Side-chain substitutions in a minibinder directed at an archaeal nucleotidyl transferase domain

The starting design was a 68-residue minibinder, modelled with two helices lying against an archaeal polymerase nucleotidyl transferase domain-containing protein. All structures were computed, and calculation rather than experiment decided whether each substitution strengthened, weakened or maintained binding.

Target sequence: MASPSKEERILQLLLENSPLRQWHFNELVKDSKVTRAVANKWLKRYVRQGLVKRVKEKGKFPYFTCGMDNPAYISKKRLMALEQVYKSGLAEHLINLKEAKSVVLFGSFARGDWHKDSDIDIFIYGDSRGFEKSKFELKLKRPVELHVFETKEDLRQVKTGLLKNVLNGYALKGQMQDFLEN

Starting design: MTLRQQVIRYRESYGEAMYMLIYEADKLTPEDIEWLRRMAVRFFRRYLELRARYLAHLAAGGTDDDNQ

Backbone model:
Amino acid sequence: MASPSKEERILQLLLENSPLRQWHFNELVKDSKVTRAVANKWLKRYVRQGLVKRVKEKGKFPYFTCGMDNPAYISKKRLMALEQVYKSGLAEHLINLKEAKSVVLFGSFARGDWHKDSDIDIFIYGDSRGFEKSKFELKLKRPVELHVFETKEDLRQVKTGLLKNVLNGYALKGQMQDFLEN
Amino acid sequence: MTLRQQVIRYRESYGEAMYMLIYEADKLTPEDIEWLRRMAVRFFRRYLELRARYLAHLAAGGTDDDNQ
Repeated sequence: MASPSKEERILQLLLENSPLRQWHFNELVKDSKVTRAVANKWLKRYVRQGLVKRVKEKGKFPYFTCGMDNPAYISKKRLMALEQVYKSGLAEHLINLKEAKSVVLFGSFARGDWHKDSDIDIFIYGDSRGFEKSKFELKLKRPVELHVFETKEDLRQVKTGLLKNVLNGYALKGQMQDFLEN
Repeated sequence: MTLRQQVIRYRESYGEAMYMLIYEADKLTPEDIEWLRRMAVRFFRRYLELRARYLAHLAAGGTDDDNQ
């Protein structure tokens, strides 16, 4: 809900929903709650930028879908995710957890392939004591999944795939080196 | 995180969602209520799924300390 830019409501709808969803113009106007003139203006701009594709099939109304092959689309998704994490206060809260040595945002939310119902995946090396899980889940309308490992011994048992995802994430606190060792 | 710890975590998430829906509804927007209802169902289903896996794990000779 708390989008600071009303001009970007159309883009928000497209980026928060399935990239495969096919939107008709009237649906976008209804769900974004902007005027038809505003919706048309922004859709034309997003099409020019490659964030949105307009598809017209013979005998059917045109529809809009995400330009998910365009690097600009993925970059915008990553920026939107980070904006939500910082604006909600989640990043500051995680940084201030005294017993968390390293904190990494990872998973689909960090990669830019998230959707409306995607979890926010957080890796914590150390202790998550004091984390206000329900507060931020409600504020962000997303489950927050904590992956907490208190010791380097615990980390040695972690599957390689999970660790690779964490290493490709966005570090909010500490350094990746803090939990890496042979 | 052990399977047992995951079971407990989802049970608690369900309980927190239900607590808000039952006792704090006057502080929630309609959007909050709709989201919490969806999450309560999701958390409870995940809890049941994990509980079944945990009980099967124990029946196969596993321990509470095993990671999965």

On the binder's first helix, R9 and Y10 engaged a target strand around E145, while S13 and E16 hydrogen-bonded to K133 and S134 on a target helix. From the binder's second helix, W35, L36, M39 and F43 covered the surface running from target E137 and L138 into the loop at K141, R142 and P143. Binder E31 and D32 met target K141, and binder R38 and R42 formed salt bridges with target D117 and D119. Each round was built on, and compared with, the best design so far.

The first round, D32E/F43Y, was predicted to be deleterious. On the second helix, D32 had rested against target L138 and paired with target K141, while F43 had covered target P143. Glutamate keeps the charge at a longer reach and tyrosine adds a hydroxyl, but the variant could not be placed reliably, so the effect of each remained unclear. The starting design was kept.

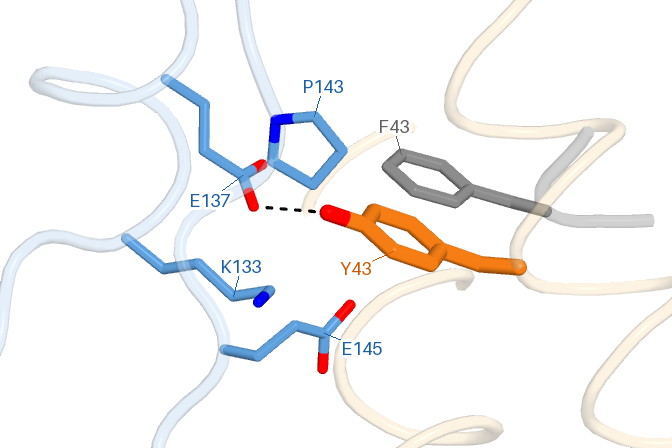
F43Y near target K133, E137, P143 and E145, with the old side chain in gray, the new one in orange and target residues in blue. Each close-up shows one of several predicted models, with close polar atoms joined by dashes; the text counts only contacts that most of the models share.

In the second round, R9K/E16M/R42Q was predicted to be strongly deleterious. R9 had bonded to target E145 and the L146 backbone, E16 to target S134, and R42 to target D119 and the D117 backbone. No dependable complex emerged, perhaps because polar contacts on both helices were disturbed at once.

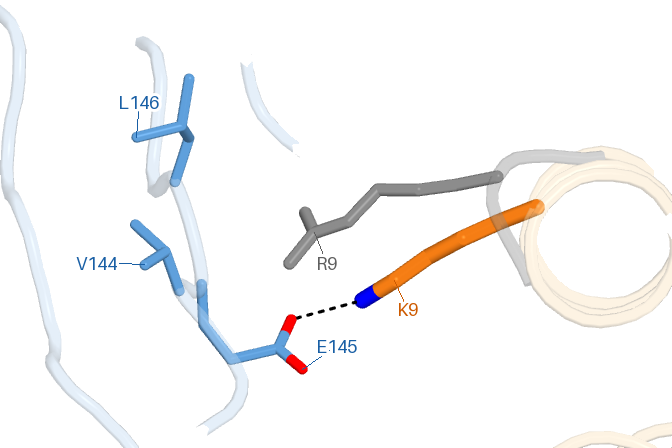
R9K beside target V144, E145 and L146.

S13T/R37Q, in the third round, was predicted to be deleterious. Threonine retains the hydroxyl with which S13 had bonded to target K133, and R37, on the second helix, had made no lasting contact with the target. The variant's placement was uncertain, and the original contacts offered little explanation.

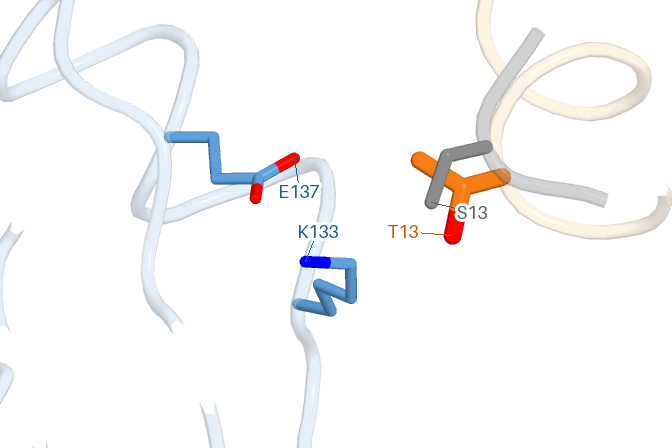
S13T beside target K133 and E137.

The fourth round combined R9V/S13T and was also predicted to be deleterious. Valine cannot reproduce the salt bridge from R9 to target E145, and threonine adds a methyl group at the position facing target K133. With no trustworthy model of the complex, neither first-helix substitution could be singled out.

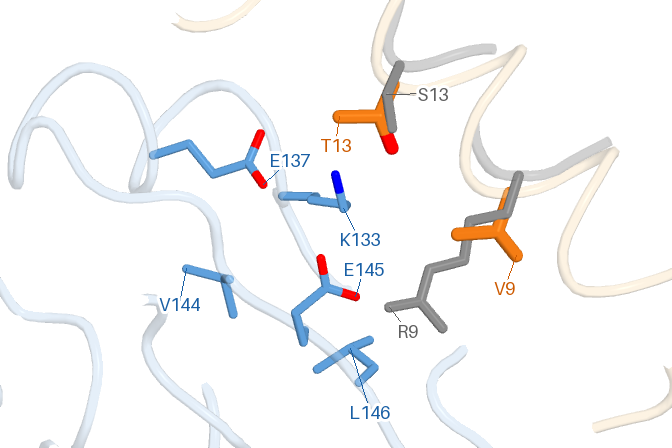
R9V/S13T laid onto the earlier design's pose, with target K133, E137, V144, E145 and L146.

For L28V/R42D/Q68F, the fifth round, the predicted effect was strongly deleterious, and the binding mode was unresolved. The binder's loop residues L28 and Q68 had only grazed target L138 and K159, respectively. R42D, however, put a negative charge where arginine had faced target D117 and D119, making repulsion a plausible contributor.

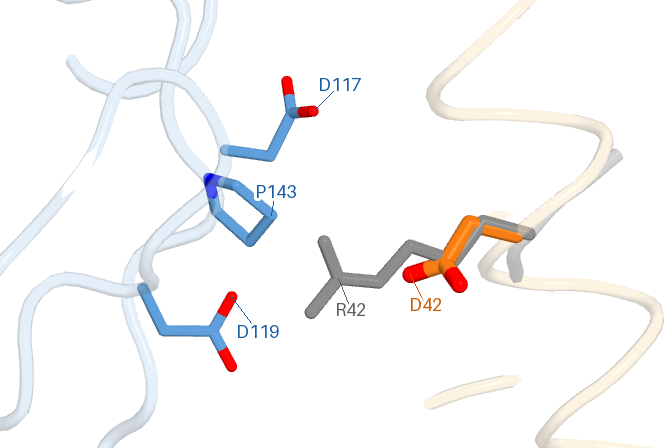
R42D laid onto the earlier design's pose, with target D117, D119 and P143.

The sixth round, M20E/W35Y/R42Q, was predicted to be deleterious. M20, on the first helix, had lightly touched target S134 and L138, whereas W35 had spread across target E137, L138, K141 and R142 and bonded to the K141 backbone. The binder adopted a different pose, in which none of the new side chains held a persistent contact. Losing the indole together with the charge of R42 may have left too little to hold the original arrangement.

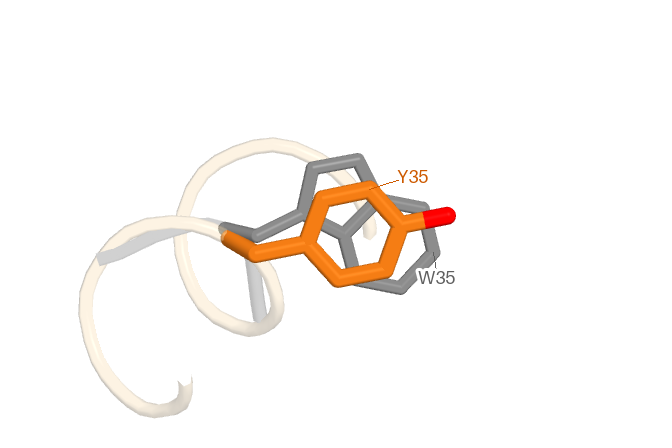
W35Y with the old binder laid onto the new pose, where no target residue is close enough to be drawn.

W35M/R42Q followed in the seventh round and was predicted to be strongly deleterious. Methionine offers neither the broad ring nor the hydrogen-bond donor that W35 had presented around target K141, and glutamine cannot form a salt bridge with target D119. The variant found no convincing position, consistent with a combined loss of packing and charge pairing.

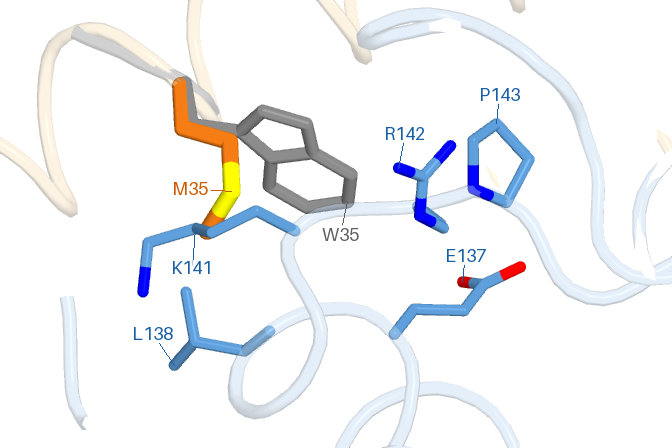
W35M laid onto the earlier design's pose, with target E137, L138, K141, R142 and P143.

In the eighth round, L28Q/F43Y was predicted to be deleterious. It added polarity both at the edge of target L138 and over target P143, and the resulting complex was poorly defined. F43Y had now appeared in two unfavorable variants, suggesting that a hydroxyl may be unwelcome there, although it was never tested alone.

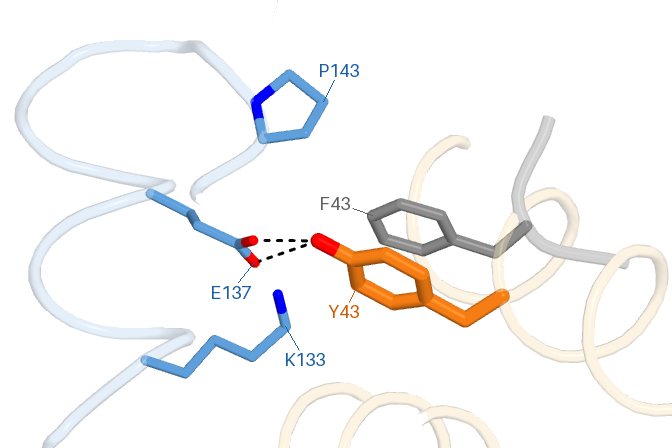
F43Y near target K133, E137 and P143.

The ninth round introduced E16N/D32V/N67T, with a deleterious predicted outcome. E16 had hydrogen-bonded to target S134, and N67, in the binder's tail, to target Q157. Valine at position 32 might still pack against target L138 but cannot pair with target K141. The removal of two carboxylates may have mattered, though the model was too uncertain to show it.

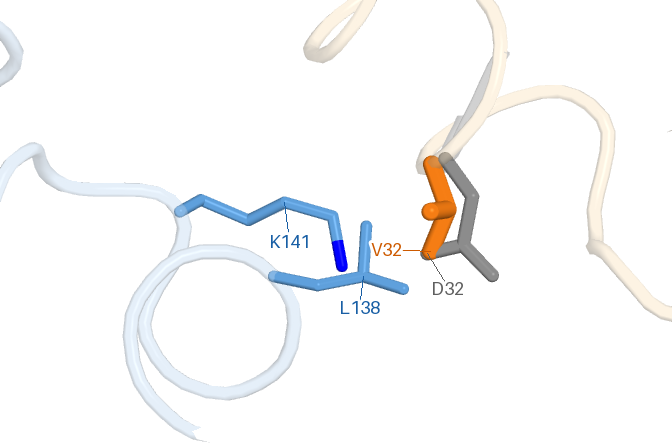
D32V laid onto the earlier design's pose, with target L138 and K141.

M1F/E16A/L36S, the tenth round, was predicted to be strongly deleterious and gave no reliable pose. The binder's terminal M1 had only brushed target L146 and F149. The likelier costs were that alanine cannot make the side-chain bond of E16 to target S134, and that serine is a small, polar replacement for the leucine covering target L138.

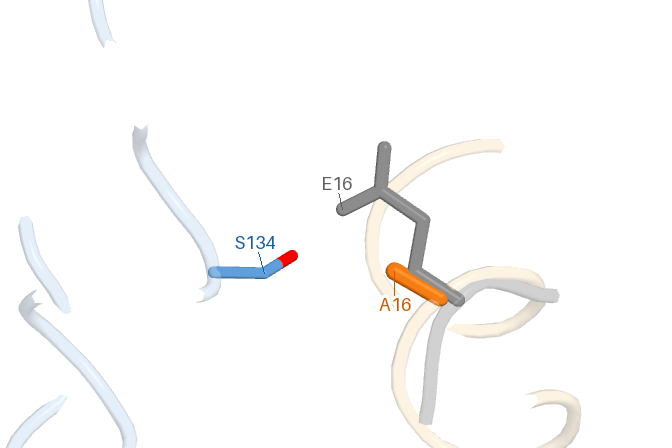
E16A laid onto the earlier design's pose, with target S134.

In the eleventh round, E31S/W35F was predicted to be deleterious. F35 still lay against target E137, L138, K141 and R142, but without the indole nitrogen it lost the hydrogen bond to the K141 backbone. S31 also only skimmed target K141, against which E31 had packed. Aromatic packing thus survived, and the looser hold on this lysine probably explained the result.

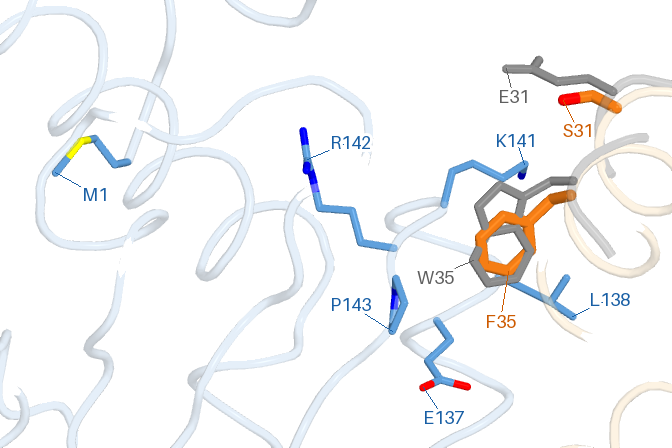
W35F/E31S with target M1, E137, L138, K141, R142 and P143.

The twelfth round, Y10F/L28V, was predicted to be strongly deleterious, and the binder could not be positioned with confidence. Y10F removed the hydroxyl that had bonded to target E145. Since L28 had scarcely reached target L138, that hydroxyl was the more obvious loss, although valine may also have unsettled the loop between the binder's helices.

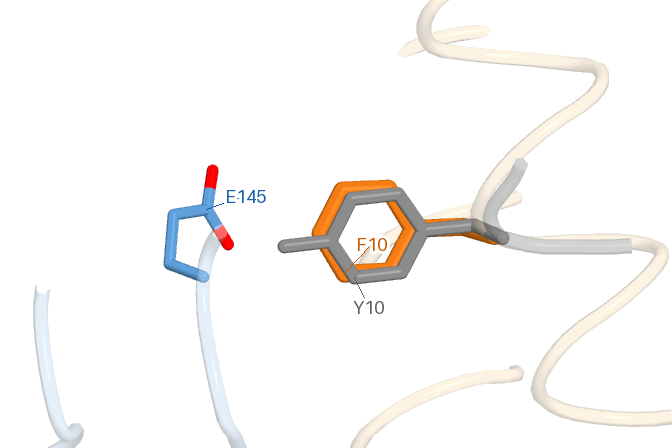
Y10F beside target E145.

A strongly deleterious effect was likewise predicted for R9Q/D32N/R42H in the thirteenth round. The original residues had formed salt bridges with target E145, K141 and D119, respectively, and their replacements were polar but largely uncharged. No credible complex was obtained, suggesting that hydrogen-bonding groups could not stand in for all these charges together.

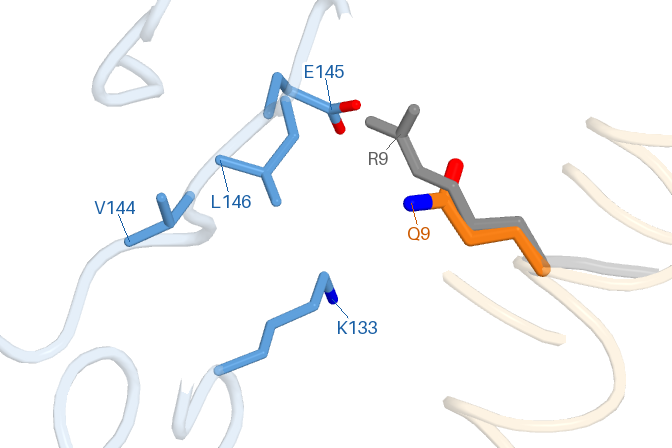
R9Q laid onto the earlier design's pose, with target K133, V144, E145 and L146.

E16L/M39Y, in the fourteenth round, was predicted to be deleterious. Leucine removed the hydrogen-bond acceptor facing target S134, while tyrosine put a rigid ring where flexible M39 had lain on target P143. Either could have spoiled the fit, but the pose was too doubtful to distinguish them.

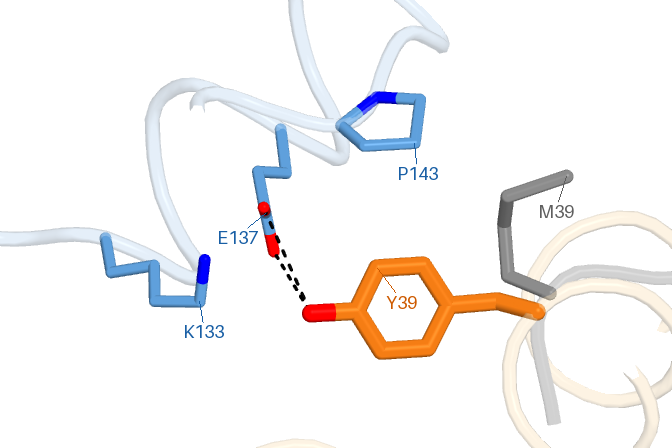
M39Y near target K133, E137 and P143.

The fifteenth round, R9H/L36Q, was predicted to be deleterious. H9 made only glancing contact with target K133 and E145, in place of the arginine's bonds to the strand, and Q36 hardly reached target L138, on which leucine had packed. Both positions appeared to give up an interaction without gaining another, and the starting design remained the best design so far.

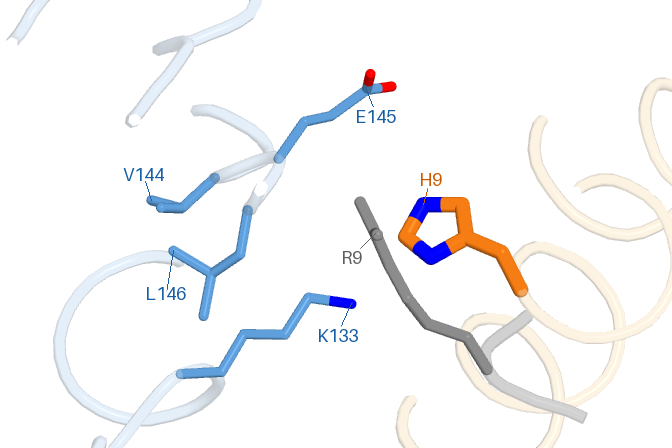
R9H beside target K133, V144, E145 and L146.

The sixteenth round, R9V/E16D, was predicted to be beneficial. V9 gave up the bonds to target E145 and L146 and instead packed against target K133, whose long aliphatic stem can suit a small hydrophobic partner. D16 kept the hydrogen bond to target S134 and also packed against it. The shorter side chains may have seated the first helix more snugly. Because R9V had been part of an unfavorable pair in the fourth round, its value probably depended on its neighbors. Both substitutions were carried forward.

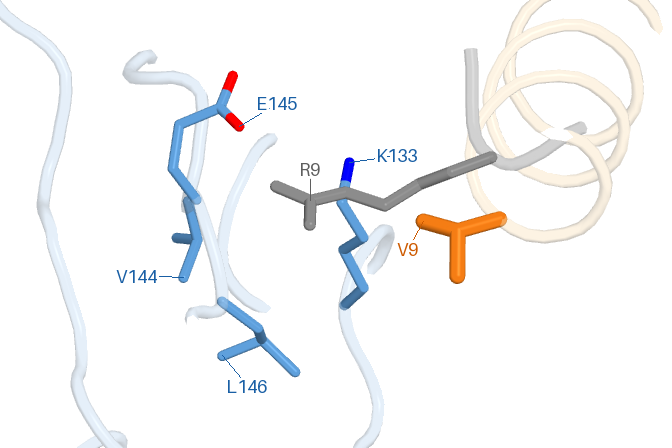
R9V beside target K133, V144, E145 and L146.

In the seventeenth round, S13T/V41P/E49R was predicted to be strongly beneficial. T13 lost the serine's hydrogen bond to target K133 and only lightly touched target K133, S134 and E137. Positions 41 and 49, on the second helix, had no persistent target contact before or after, and the salt bridge from R42 to target D119 disappeared. These contacts did not explain the gain. Proline may have bent the helix, and the charge reversal may have suited the acidic groups on the target, but neither idea was tested separately. This variant became the best design so far.

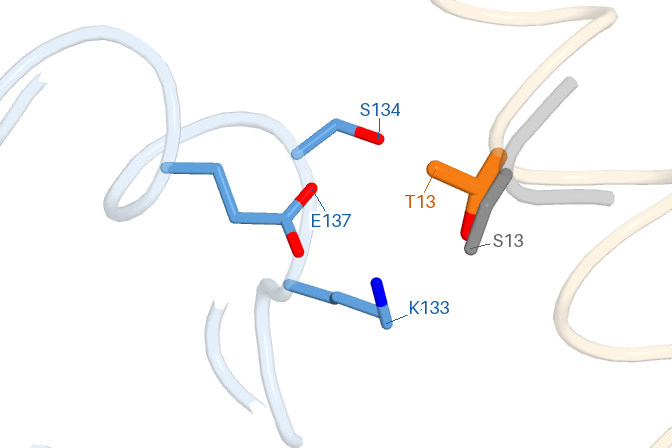
S13T beside target K133, S134 and E137.

L36A/M39I, the eighteenth round, was predicted to be strongly deleterious. The binder moved to another pose, in which A36 had no stable contact and I39 lay against target F61. Leucine and methionine had covered target L138 and P143, so the shorter replacements probably failed to fill that surface. Neither was retained.

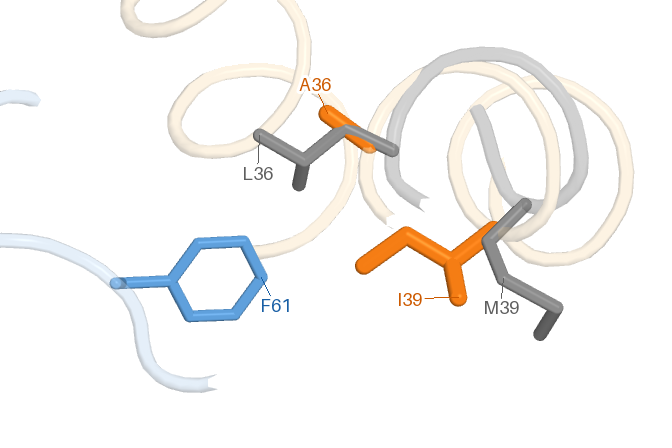
M39I/L36A with the old binder laid onto the new pose, showing target F61.

The best design overall was that of the seventeenth round, which carried R9V/S13T/E16D/V41P/E49R. It had a confidently modelled interface and was predicted to be much better than the starting design.

Final design: MTLRQQVIVYRETYGDAMYMLIYEADKLTPEDIEWLRRMAPRFFRRYLRLRARYLAHLAAGGTDDDNQ

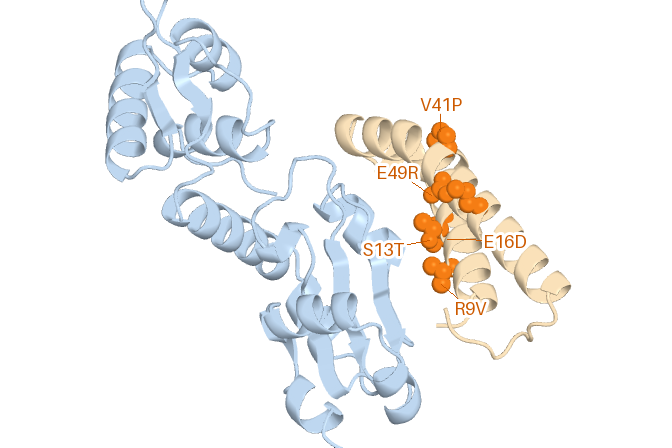
The final complex, with the target in pale blue, the binder in pale orange and side chains differing from the start as orange spheres.

Taken together, the predictions favored a hydrophobic core on the second helix, with W35 packing across target E137, L138, K141 and R142 and donating a hydrogen bond to the K141 backbone, L36 on target L138, and M39 on target P143. Complementary charges bordered it in the final model, where binder D32 paired with target K141, R38 with target D117, and R46 with target E145. On the first helix, the favored combination was a small hydrophobic residue at position 9 against target K133, a tyrosine hydroxyl at position 10 for target E145, and a short carboxylate at position 16 for target S134. At the chain ends, binder M1 packed on target V148 and bonded to its backbone, and binder N67 bonded to target D154.

The predictions argued against replacing W35, shrinking L36 or making it polar, removing the Y10 hydroxyl, altering D32, M39 or F43, and placing an acid opposite target D117 and D119. They also favored keeping R42, even though its salt bridge proved dispensable. Since every round changed several residues, these preferences apply most securely to combinations: R9V/S13T was predicted to be deleterious in the starting design, yet both substitutions belonged to the design the predictions favored most.